The target is a BON domain-containing protein from unclassified Elusimicrobiota.

Target sequence: MFKTRRILSALLLAGLALTAACTRNVQDEDLSDPAVKARIEAQLRGLPDLDMRYVSVDVNSGTATISGIVSTREQQRTIDRVARRTRGVEQVLNNLLIQE

Starting nanobody, numbered sequentially along the chain: QVQLQESGGGLEQPGGSLRLSCATSGVALSELMVGWYRQAPGKQRELVATFVPDIKPYYADFVEGRFTISRDNAKNTVYLQMNGLRPEDTAVYYCHALRPNYARLTNTEYWGQGTQVTVSS

Every structure and binding outcome here is computed by a model rather than measured.

The first design mutates the binder's valine 52 to isoleucine, isoleucine 55 to arginine and tyrosine 102 to arginine. With these mutations, predicted binding appears greatly diminished, so the starting nanobody remains the incumbent. There, Val52 in CDR2 rests on target Ser67 and Gly68, Ile55 on target Tyr54 and Val55, and Tyr102 in CDR3 on target Thr65 and Leu93. The variant has no reliable pose to show which change is responsible.

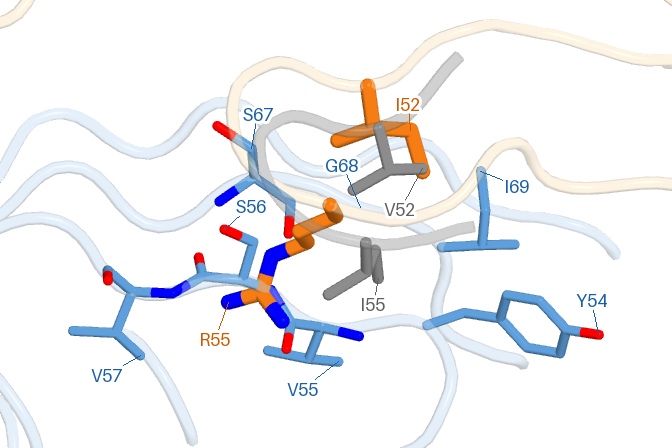
Valine 52 to isoleucine and isoleucine 55 to arginine on the earlier pose, with old side chains gray, new ones orange and target residues, including Tyr54 and Ser67, blue. Dashes in these pictures mark polar contacts in a single prediction; the text follows the consensus of the predictions, so the two can differ.

The next design changes leucine 98 to alanine, tyrosine 102 to glycine and threonine 106 to serine. This set is predicted to strongly disfavor complex formation. The mutations remove side-chain bulk that covered target Leu97, Thr65 and Leu93, although Thr106 only grazed the last of these. The model cannot place the variant with confidence, so it is unclear which removal matters.

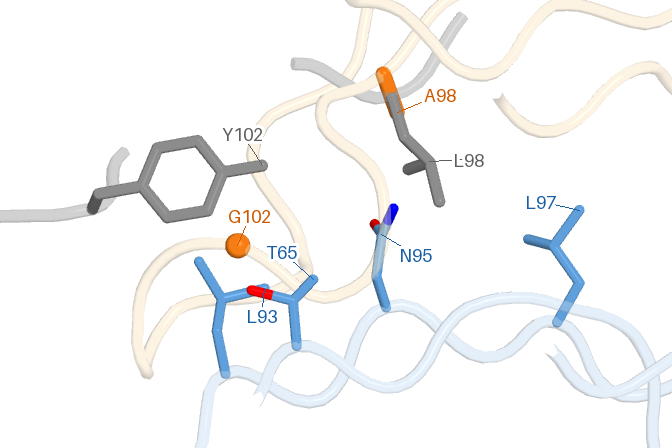
Leucine 98 to alanine and tyrosine 102 to glycine on the earlier pose, with target Thr65, Leu93 and Leu97.

Isoleucine 55 to leucine, leucine 98 to phenylalanine and threonine 106 to alanine are assessed together. The predicted verdict is a large loss. No dependable pose emerges. Phenylalanine keeps position 98 hydrophobic, although its ring may be too bulky beside target Leu97.

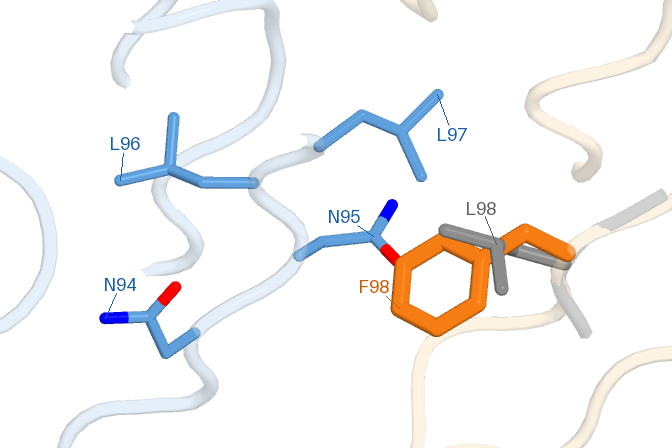
Leucine 98 to phenylalanine on the earlier pose, beside target Asn95 and Leu97.

After proline 53 to threonine, isoleucine 55 to serine and proline 100 to glycine, the binder is expected to hold the target far more loosely than the incumbent does. The pose shifts. Position 53 loses its backbone hydrogen bond to target Ser56, and Ser55 gives up the packing on target Tyr54 and Val55. Gly100 gains a backbone hydrogen bond to target Asn95, but removing both prolines may leave the loops too flexible.

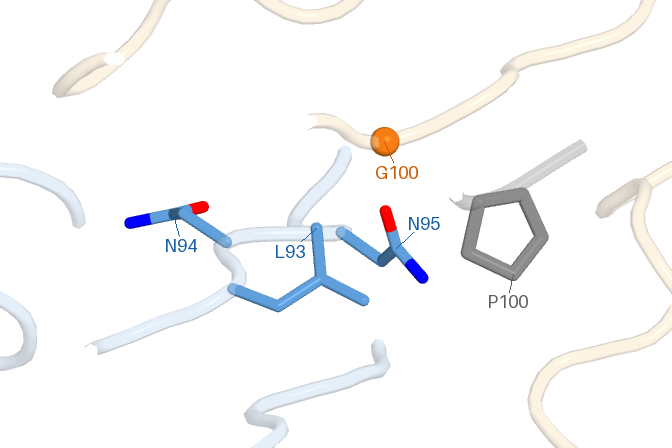
Proline 100 to glycine, with target Leu93, Asn94 and Asn95.

Here is what valine 52 to tyrosine, proline 53 to serine and asparagine 107 to histidine do to this binder: they sharply lower predicted affinity. The nanobody docks differently, with Tyr52 on target Gly68 and Ile69. Asn107 had hydrogen-bonded to target Asn95 and the backbone of Asn94, whereas His107 bonds to the backbone of target Met52 and Val55. These new contacts apparently cannot replace the original arrangement.

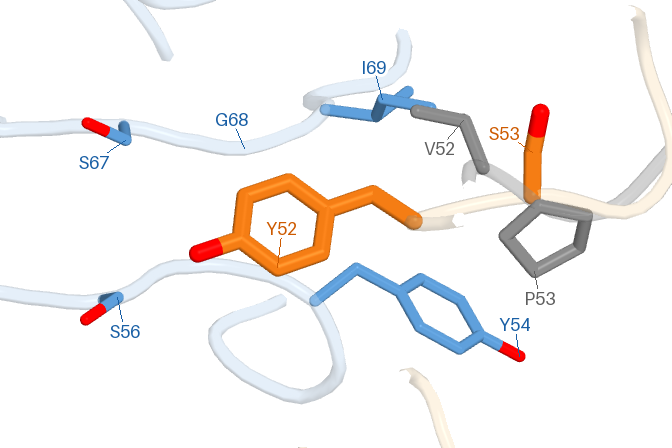
Valine 52 to tyrosine and proline 53 to serine, with the old binder laid onto the new pose near target Ser56, Gly68 and Ile69.

According to the prediction, the design with leucine 98 to alanine, tyrosine 102 to phenylalanine and asparagine 107 to aspartate binds much worse than the incumbent. Its placement is uncertain. Phenylalanine lacks tyrosine's hydroxyl, and aspartate would bring a negative charge up against the backbone of target Asn94, so either could contribute.

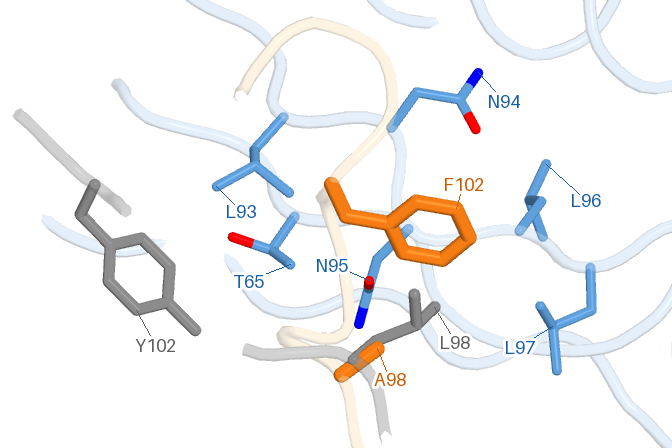
Tyrosine 102 to phenylalanine and leucine 98 to alanine on the earlier pose, with target Thr65, Leu93 and Leu97.

In the presence of threonine 50 to serine, tyrosine 58 to threonine and leucine 105 to lysine, modelled binding appears much weaker. Thr50 and Tyr58 both lay against target Ile69, and Tyr58 also against target Tyr54. Their smaller replacements make no lasting contact, which suggests that covering this hydrophobic patch matters. The binder adopts another pose, with position 105 leaving target Gln91 for Asp51 and Met52.

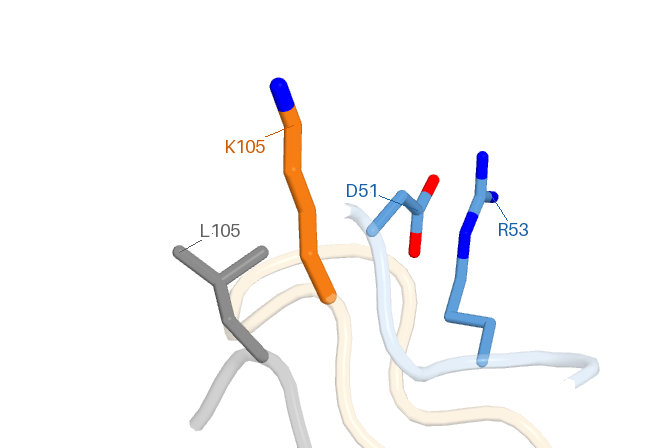
Leucine 105 to lysine, with the old binder laid onto the new pose near target Asp51 and Arg53.

Mutating isoleucine 55 to tyrosine, histidine 96 to tryptophan and asparagine 107 to serine is expected to disfavor the complex heavily. Without a trustworthy pose, the reasons are tentative. Tryptophan may crowd target Leu97, where His96 sat, and serine may give up the bonds to target Asn94 and Asn95 while offering nothing in exchange.

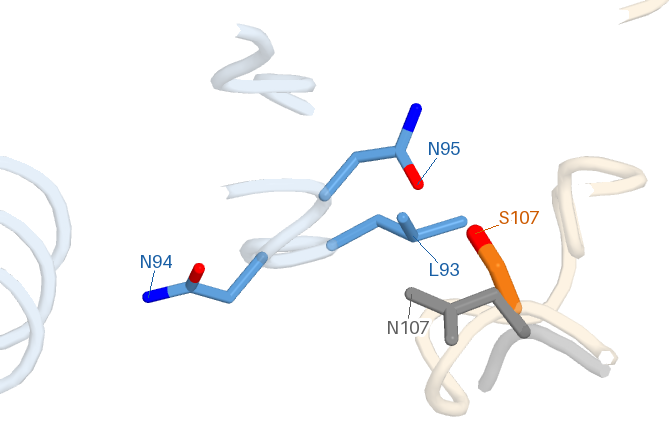
Asparagine 107 to serine on the earlier pose, with target Leu93, Asn94 and Asn95.

Next come proline 53 to alanine, aspartate 54 to methionine and tyrosine 102 to lysine. The computed verdict is a large loss. The charges look favorable, since Asp54 no longer sits near the like-charged target Asp58 and Lys102 forms a salt bridge with that residue. However, the binder loses its backbone hydrogen bonds to target Ser56 and Gln99, along with the ring that covered target Thr65 and Leu93. These losses probably outweigh the improved electrostatics.

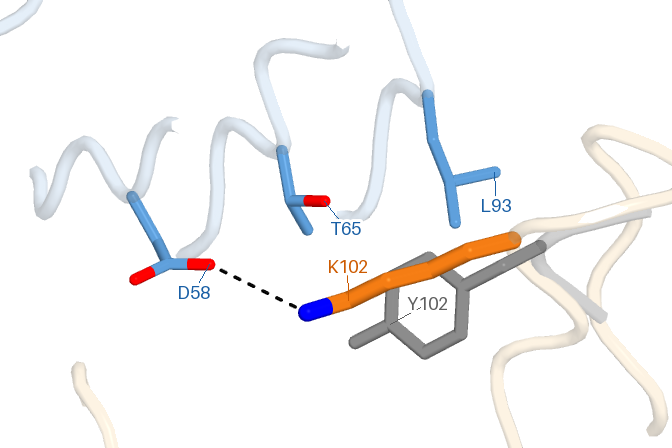
Tyrosine 102 to lysine, with target Asp58, Thr65 and Leu93.

After valine 52 to tyrosine, leucine 98 to histidine and asparagine 101 to leucine, the predicted grip is far looser than the incumbent's. The model settles on no clear pose. Asn101 only brushed target Leu93, while Val52 lay directly over target Ser67 and Gly68, where a tyrosine may not fit without moving the binder.

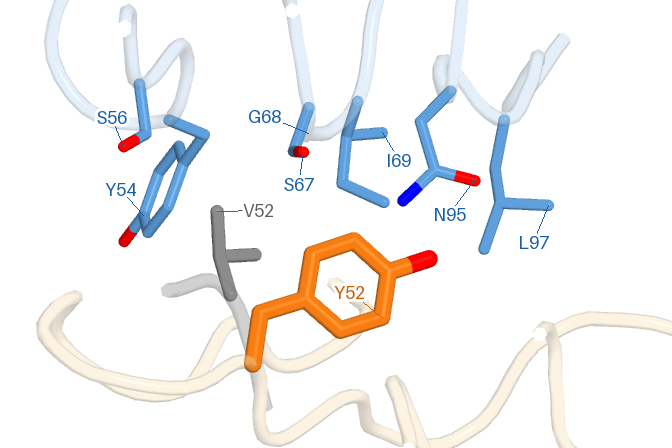
Valine 52 to tyrosine on the earlier pose, with target Tyr54, Ser67, Gly68 and Ile69.

Changing leucine 98 to aspartate, tyrosine 102 to isoleucine and leucine 105 to phenylalanine greatly lowers computed affinity. The docking is unresolved. In the incumbent's pose, these mutations would put a charge beside the hydrophobic target Leu97 and reshape the side chains that meet target Leu93 and Gln91.

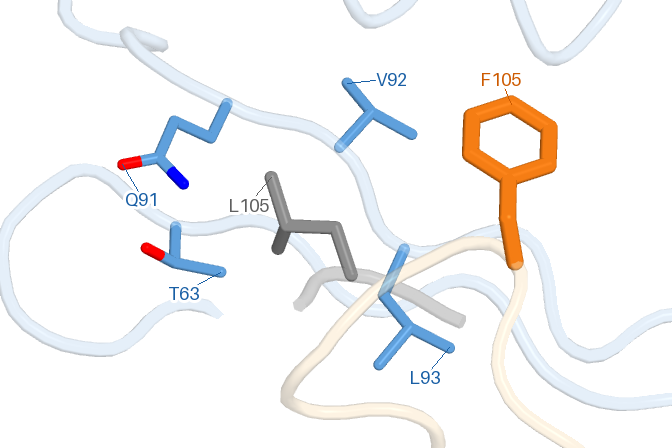
Leucine 105 to phenylalanine on the earlier pose, with target Thr63, Gln91 and Leu93.

According to the model, the design with valine 52 to aspartate, histidine 96 to phenylalanine and asparagine 107 to proline binds far worse than the incumbent. How it sits on the target is in doubt. Aspartate may bury an unpaired charge over target Ser67 and Gly68, and proline may distort CDR3 where it runs beside target Asn94 and Asn95.

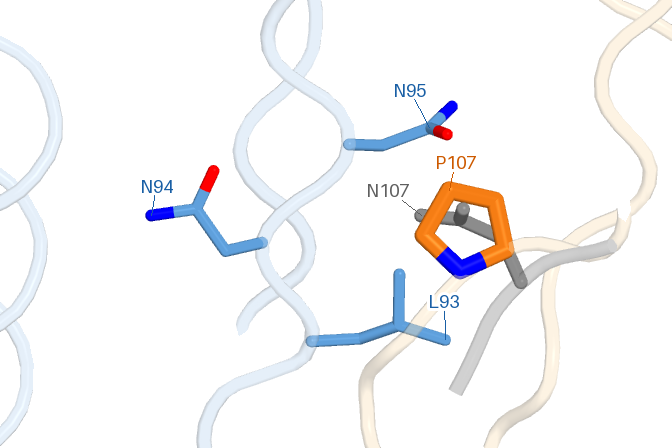
Asparagine 107 to proline on the earlier pose, with target Leu93, Asn94 and Asn95.

In the presence of histidine 96 to phenylalanine, tyrosine 102 to leucine and leucine 105 to methionine, predicted binding appears greatly diminished. The original residues touched target Leu97, Thr65, Leu93 and Gln91. All the replacements are hydrophobic, yet no convincing pose results, suggesting that shape or polar groups matter here too.

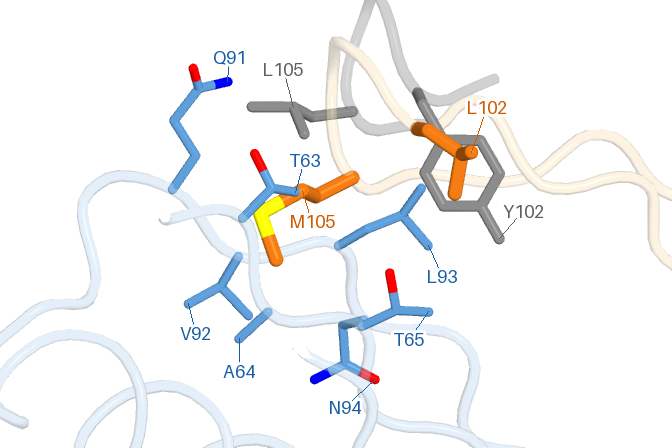
Leucine 105 to methionine and tyrosine 102 to leucine on the earlier pose, with target Thr65, Gln91 and Leu93.

Mutating valine 52 to isoleucine, threonine 106 to valine and asparagine 107 to valine is predicted to favor complex formation, and this design becomes the incumbent. Ile52 keeps the contacts with target Ser67 and Gly68 and also reaches target Tyr54 and Ile69. Val107 trades asparagine's hydrogen bonds for packing against target Leu93 and Asn95, while Val106 still only skims target Leu93. Elsewhere, Leu98 gains contact with target Asn95, Tyr102 leaves target Thr65, and framework Leu47 loses its backbone hydrogen bond to target Gln99. Better nonpolar packing plausibly outweighs these losses, though no single mutation can take the credit.

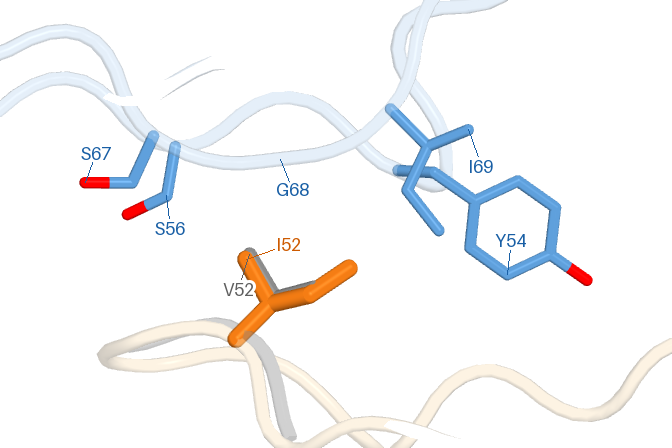
Valine 52 to isoleucine, with target Tyr54, Ser67, Gly68 and Ile69.

With those mutations carried forward, the next design adds isoleucine 55 to arginine, lysine 56 to proline and leucine 98 to serine. The predicted verdict is a gain, and all three join the incumbent. Position 55 moves from target Tyr54 to target Val55 and Ser56. Pro56 rests against target Arg53, where lysine made no lasting contact, and may both stiffen CDR2 and remove a like charge near that arginine. Ser98 gives up leucine's packing on target Asn95 and Leu97 for a hydrogen bond to Asn95, a natural partner for a hydroxyl. The contributions cannot be separated. Ile52 and Arg55 were also in the first design, a reminder that a losing set can contain usable mutations.

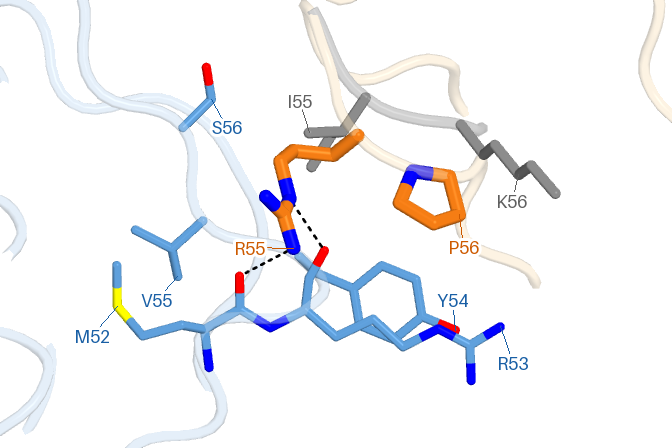
Isoleucine 55 to arginine and lysine 56 to proline, with target Arg53, Tyr54, Val55 and Ser56.

After isoleucine 52 to valine, arginine 55 to glutamine and tyrosine 58 to arginine, the binder is expected to hold on far more loosely than the incumbent does. In the incumbent, Tyr58 spans target Tyr54, Ile69 and Gln99. The variant cannot be placed reliably, but replacing that ring with a flexible, charged chain is a plausible cause, consistent with the earlier loss that included threonine here.

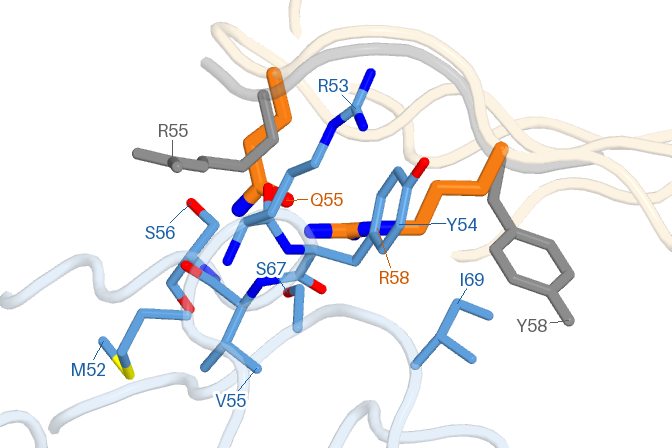
Arginine 55 to glutamine and tyrosine 58 to arginine on the earlier pose, with target Tyr54, Val55, Ser56 and Ile69.

Here is what isoleucine 52 to lysine, arginine 99 to leucine and tyrosine 102 to phenylalanine do: they lower computed affinity by a wide margin. No firm pose is available, but the incumbent suggests two reasons. Lysine would put a charge where Ile52 sits against target Tyr54 and Gly68. Phenylalanine would remove the hydroxyl of Tyr102, a residue that now hydrogen-bonds to target Asp58 and Thr65. Arg99 has only a glancing contact with target Asn95.

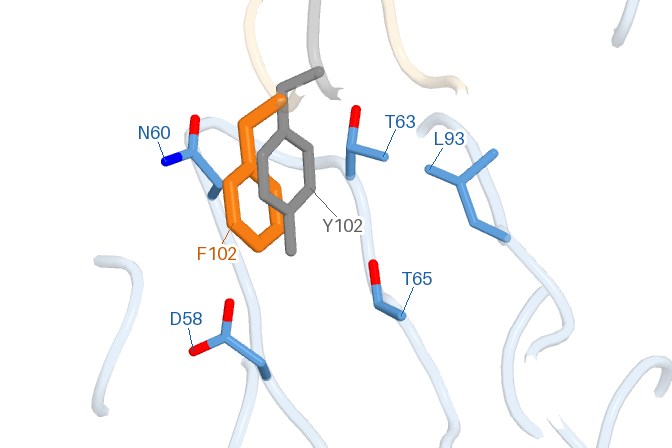
Tyrosine 102 to phenylalanine on the earlier pose, with target Asp58, Asn60, Thr63, Thr65 and Leu93.

According to the prediction, the design with isoleucine 52 to valine, proline 56 to aspartate and proline 100 to threonine binds about as well as the incumbent, which stays in place. Val52 still meets target Tyr54 and Gly68, and Thr100 keeps proline's contact with target Thr65. Asp56 lets go of target Arg53 and only grazes target Tyr54. The largely preserved packing may explain why so little changes.

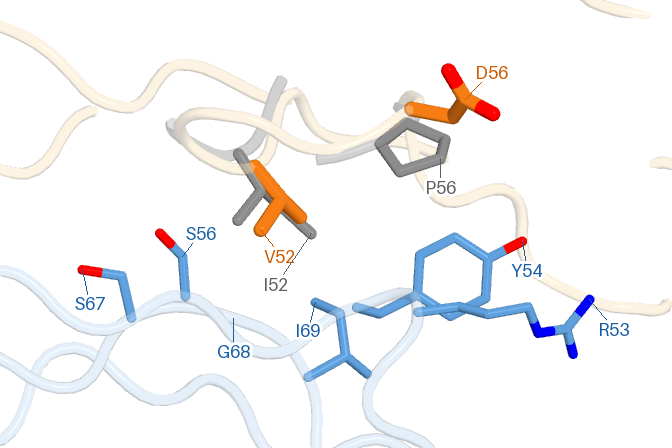
Isoleucine 52 to valine and proline 56 to aspartate, with target Arg53, Tyr54 and Gly68.

With methionine 33 to leucine, serine 98 to threonine and valine 106 to phenylalanine, modelled binding appears diminished. Met33 in CDR1 stretches across target Ser67, Gly68, Asn95 and Leu97, whereas the branched leucine reaches only Asn95. Thr98 keeps the hydrogen bond to target Asn95, and Phe106 adds a backbone hydrogen bond to target Asn94. However, Arg55 leaves target Val55 and Ser56, and Tyr102 loses its bond to target Thr65. Together, the lost contacts probably outweigh the new ones.

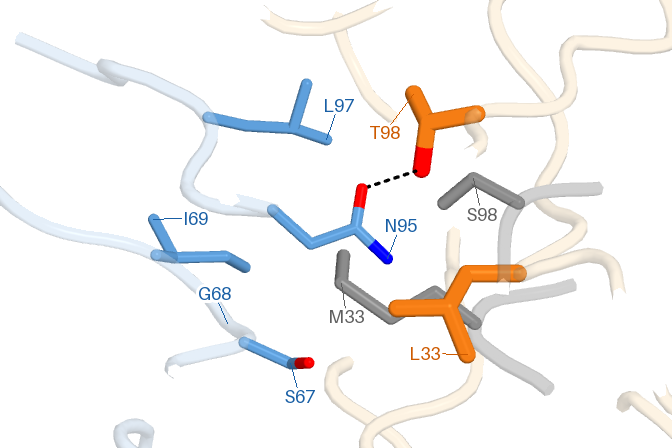
Methionine 33 to leucine and serine 98 to threonine, with target Ser67, Gly68, Asn95 and Leu97.

The best design overall combines valine 52 to isoleucine, isoleucine 55 to arginine, lysine 56 to proline, leucine 98 to serine, threonine 106 to valine and asparagine 107 to valine. It is predicted to bind far better than the starting nanobody, through a confidently modelled interface.

Final sequence: QVQLQESGGGLEQPGGSLRLSCATSGVALSELMVGWYRQAPGKQRELVATFIPDRPPYYADFVEGRFTISRDNAKNTVYLQMNGLRPEDTAVYYCHASRPNYARLVVTEYWGQGTQVTVSS

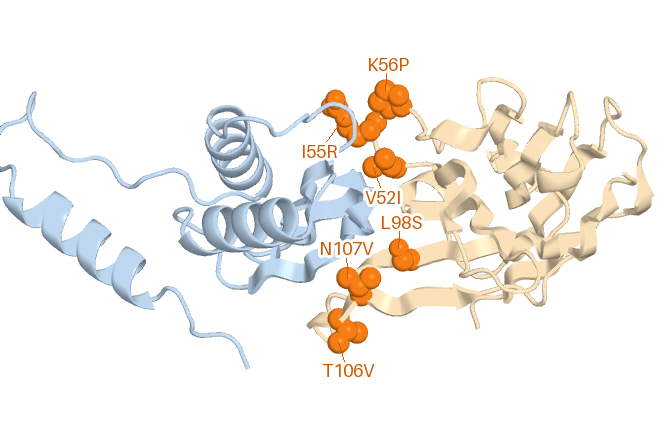
The whole final complex, with the target pale blue, the binder pale orange and the side chains that differ from the start as orange spheres.

Against this target, the predictions favor a binder that covers the exposed strands with close packing and a few well-placed hydrogen bonds. In CDR2, they favor isoleucine or valine at 52 over target Tyr54 and Gly68, proline at 53 with its backbone bond to target Ser56, and tyrosine at 58 across target Tyr54 and Ile69. Arginine at 55 and proline at 56 suit the stretch from target Arg53 to Ser56, although 56 appears tolerant, as does 100 in CDR3. Methionine at 33 bridges the target strands carrying Ser67 and Asn95.

In CDR3, the predictions favor tyrosine at 102, bonding to target Asp58 and Thr65, a small hydroxyl at 98 for target Asn95, leucine at 105 against target Thr63 and Gln91, and valine at 107 against target Leu93 and Asn95. They disfavor designs with charged or aromatic residues at 52, rings or a negative charge at 98, or replacements for the binder's Pro53, Tyr58, His96, Tyr102 or Leu105. Because every design changes several residues at once, each of these preferences is an inference from combinations.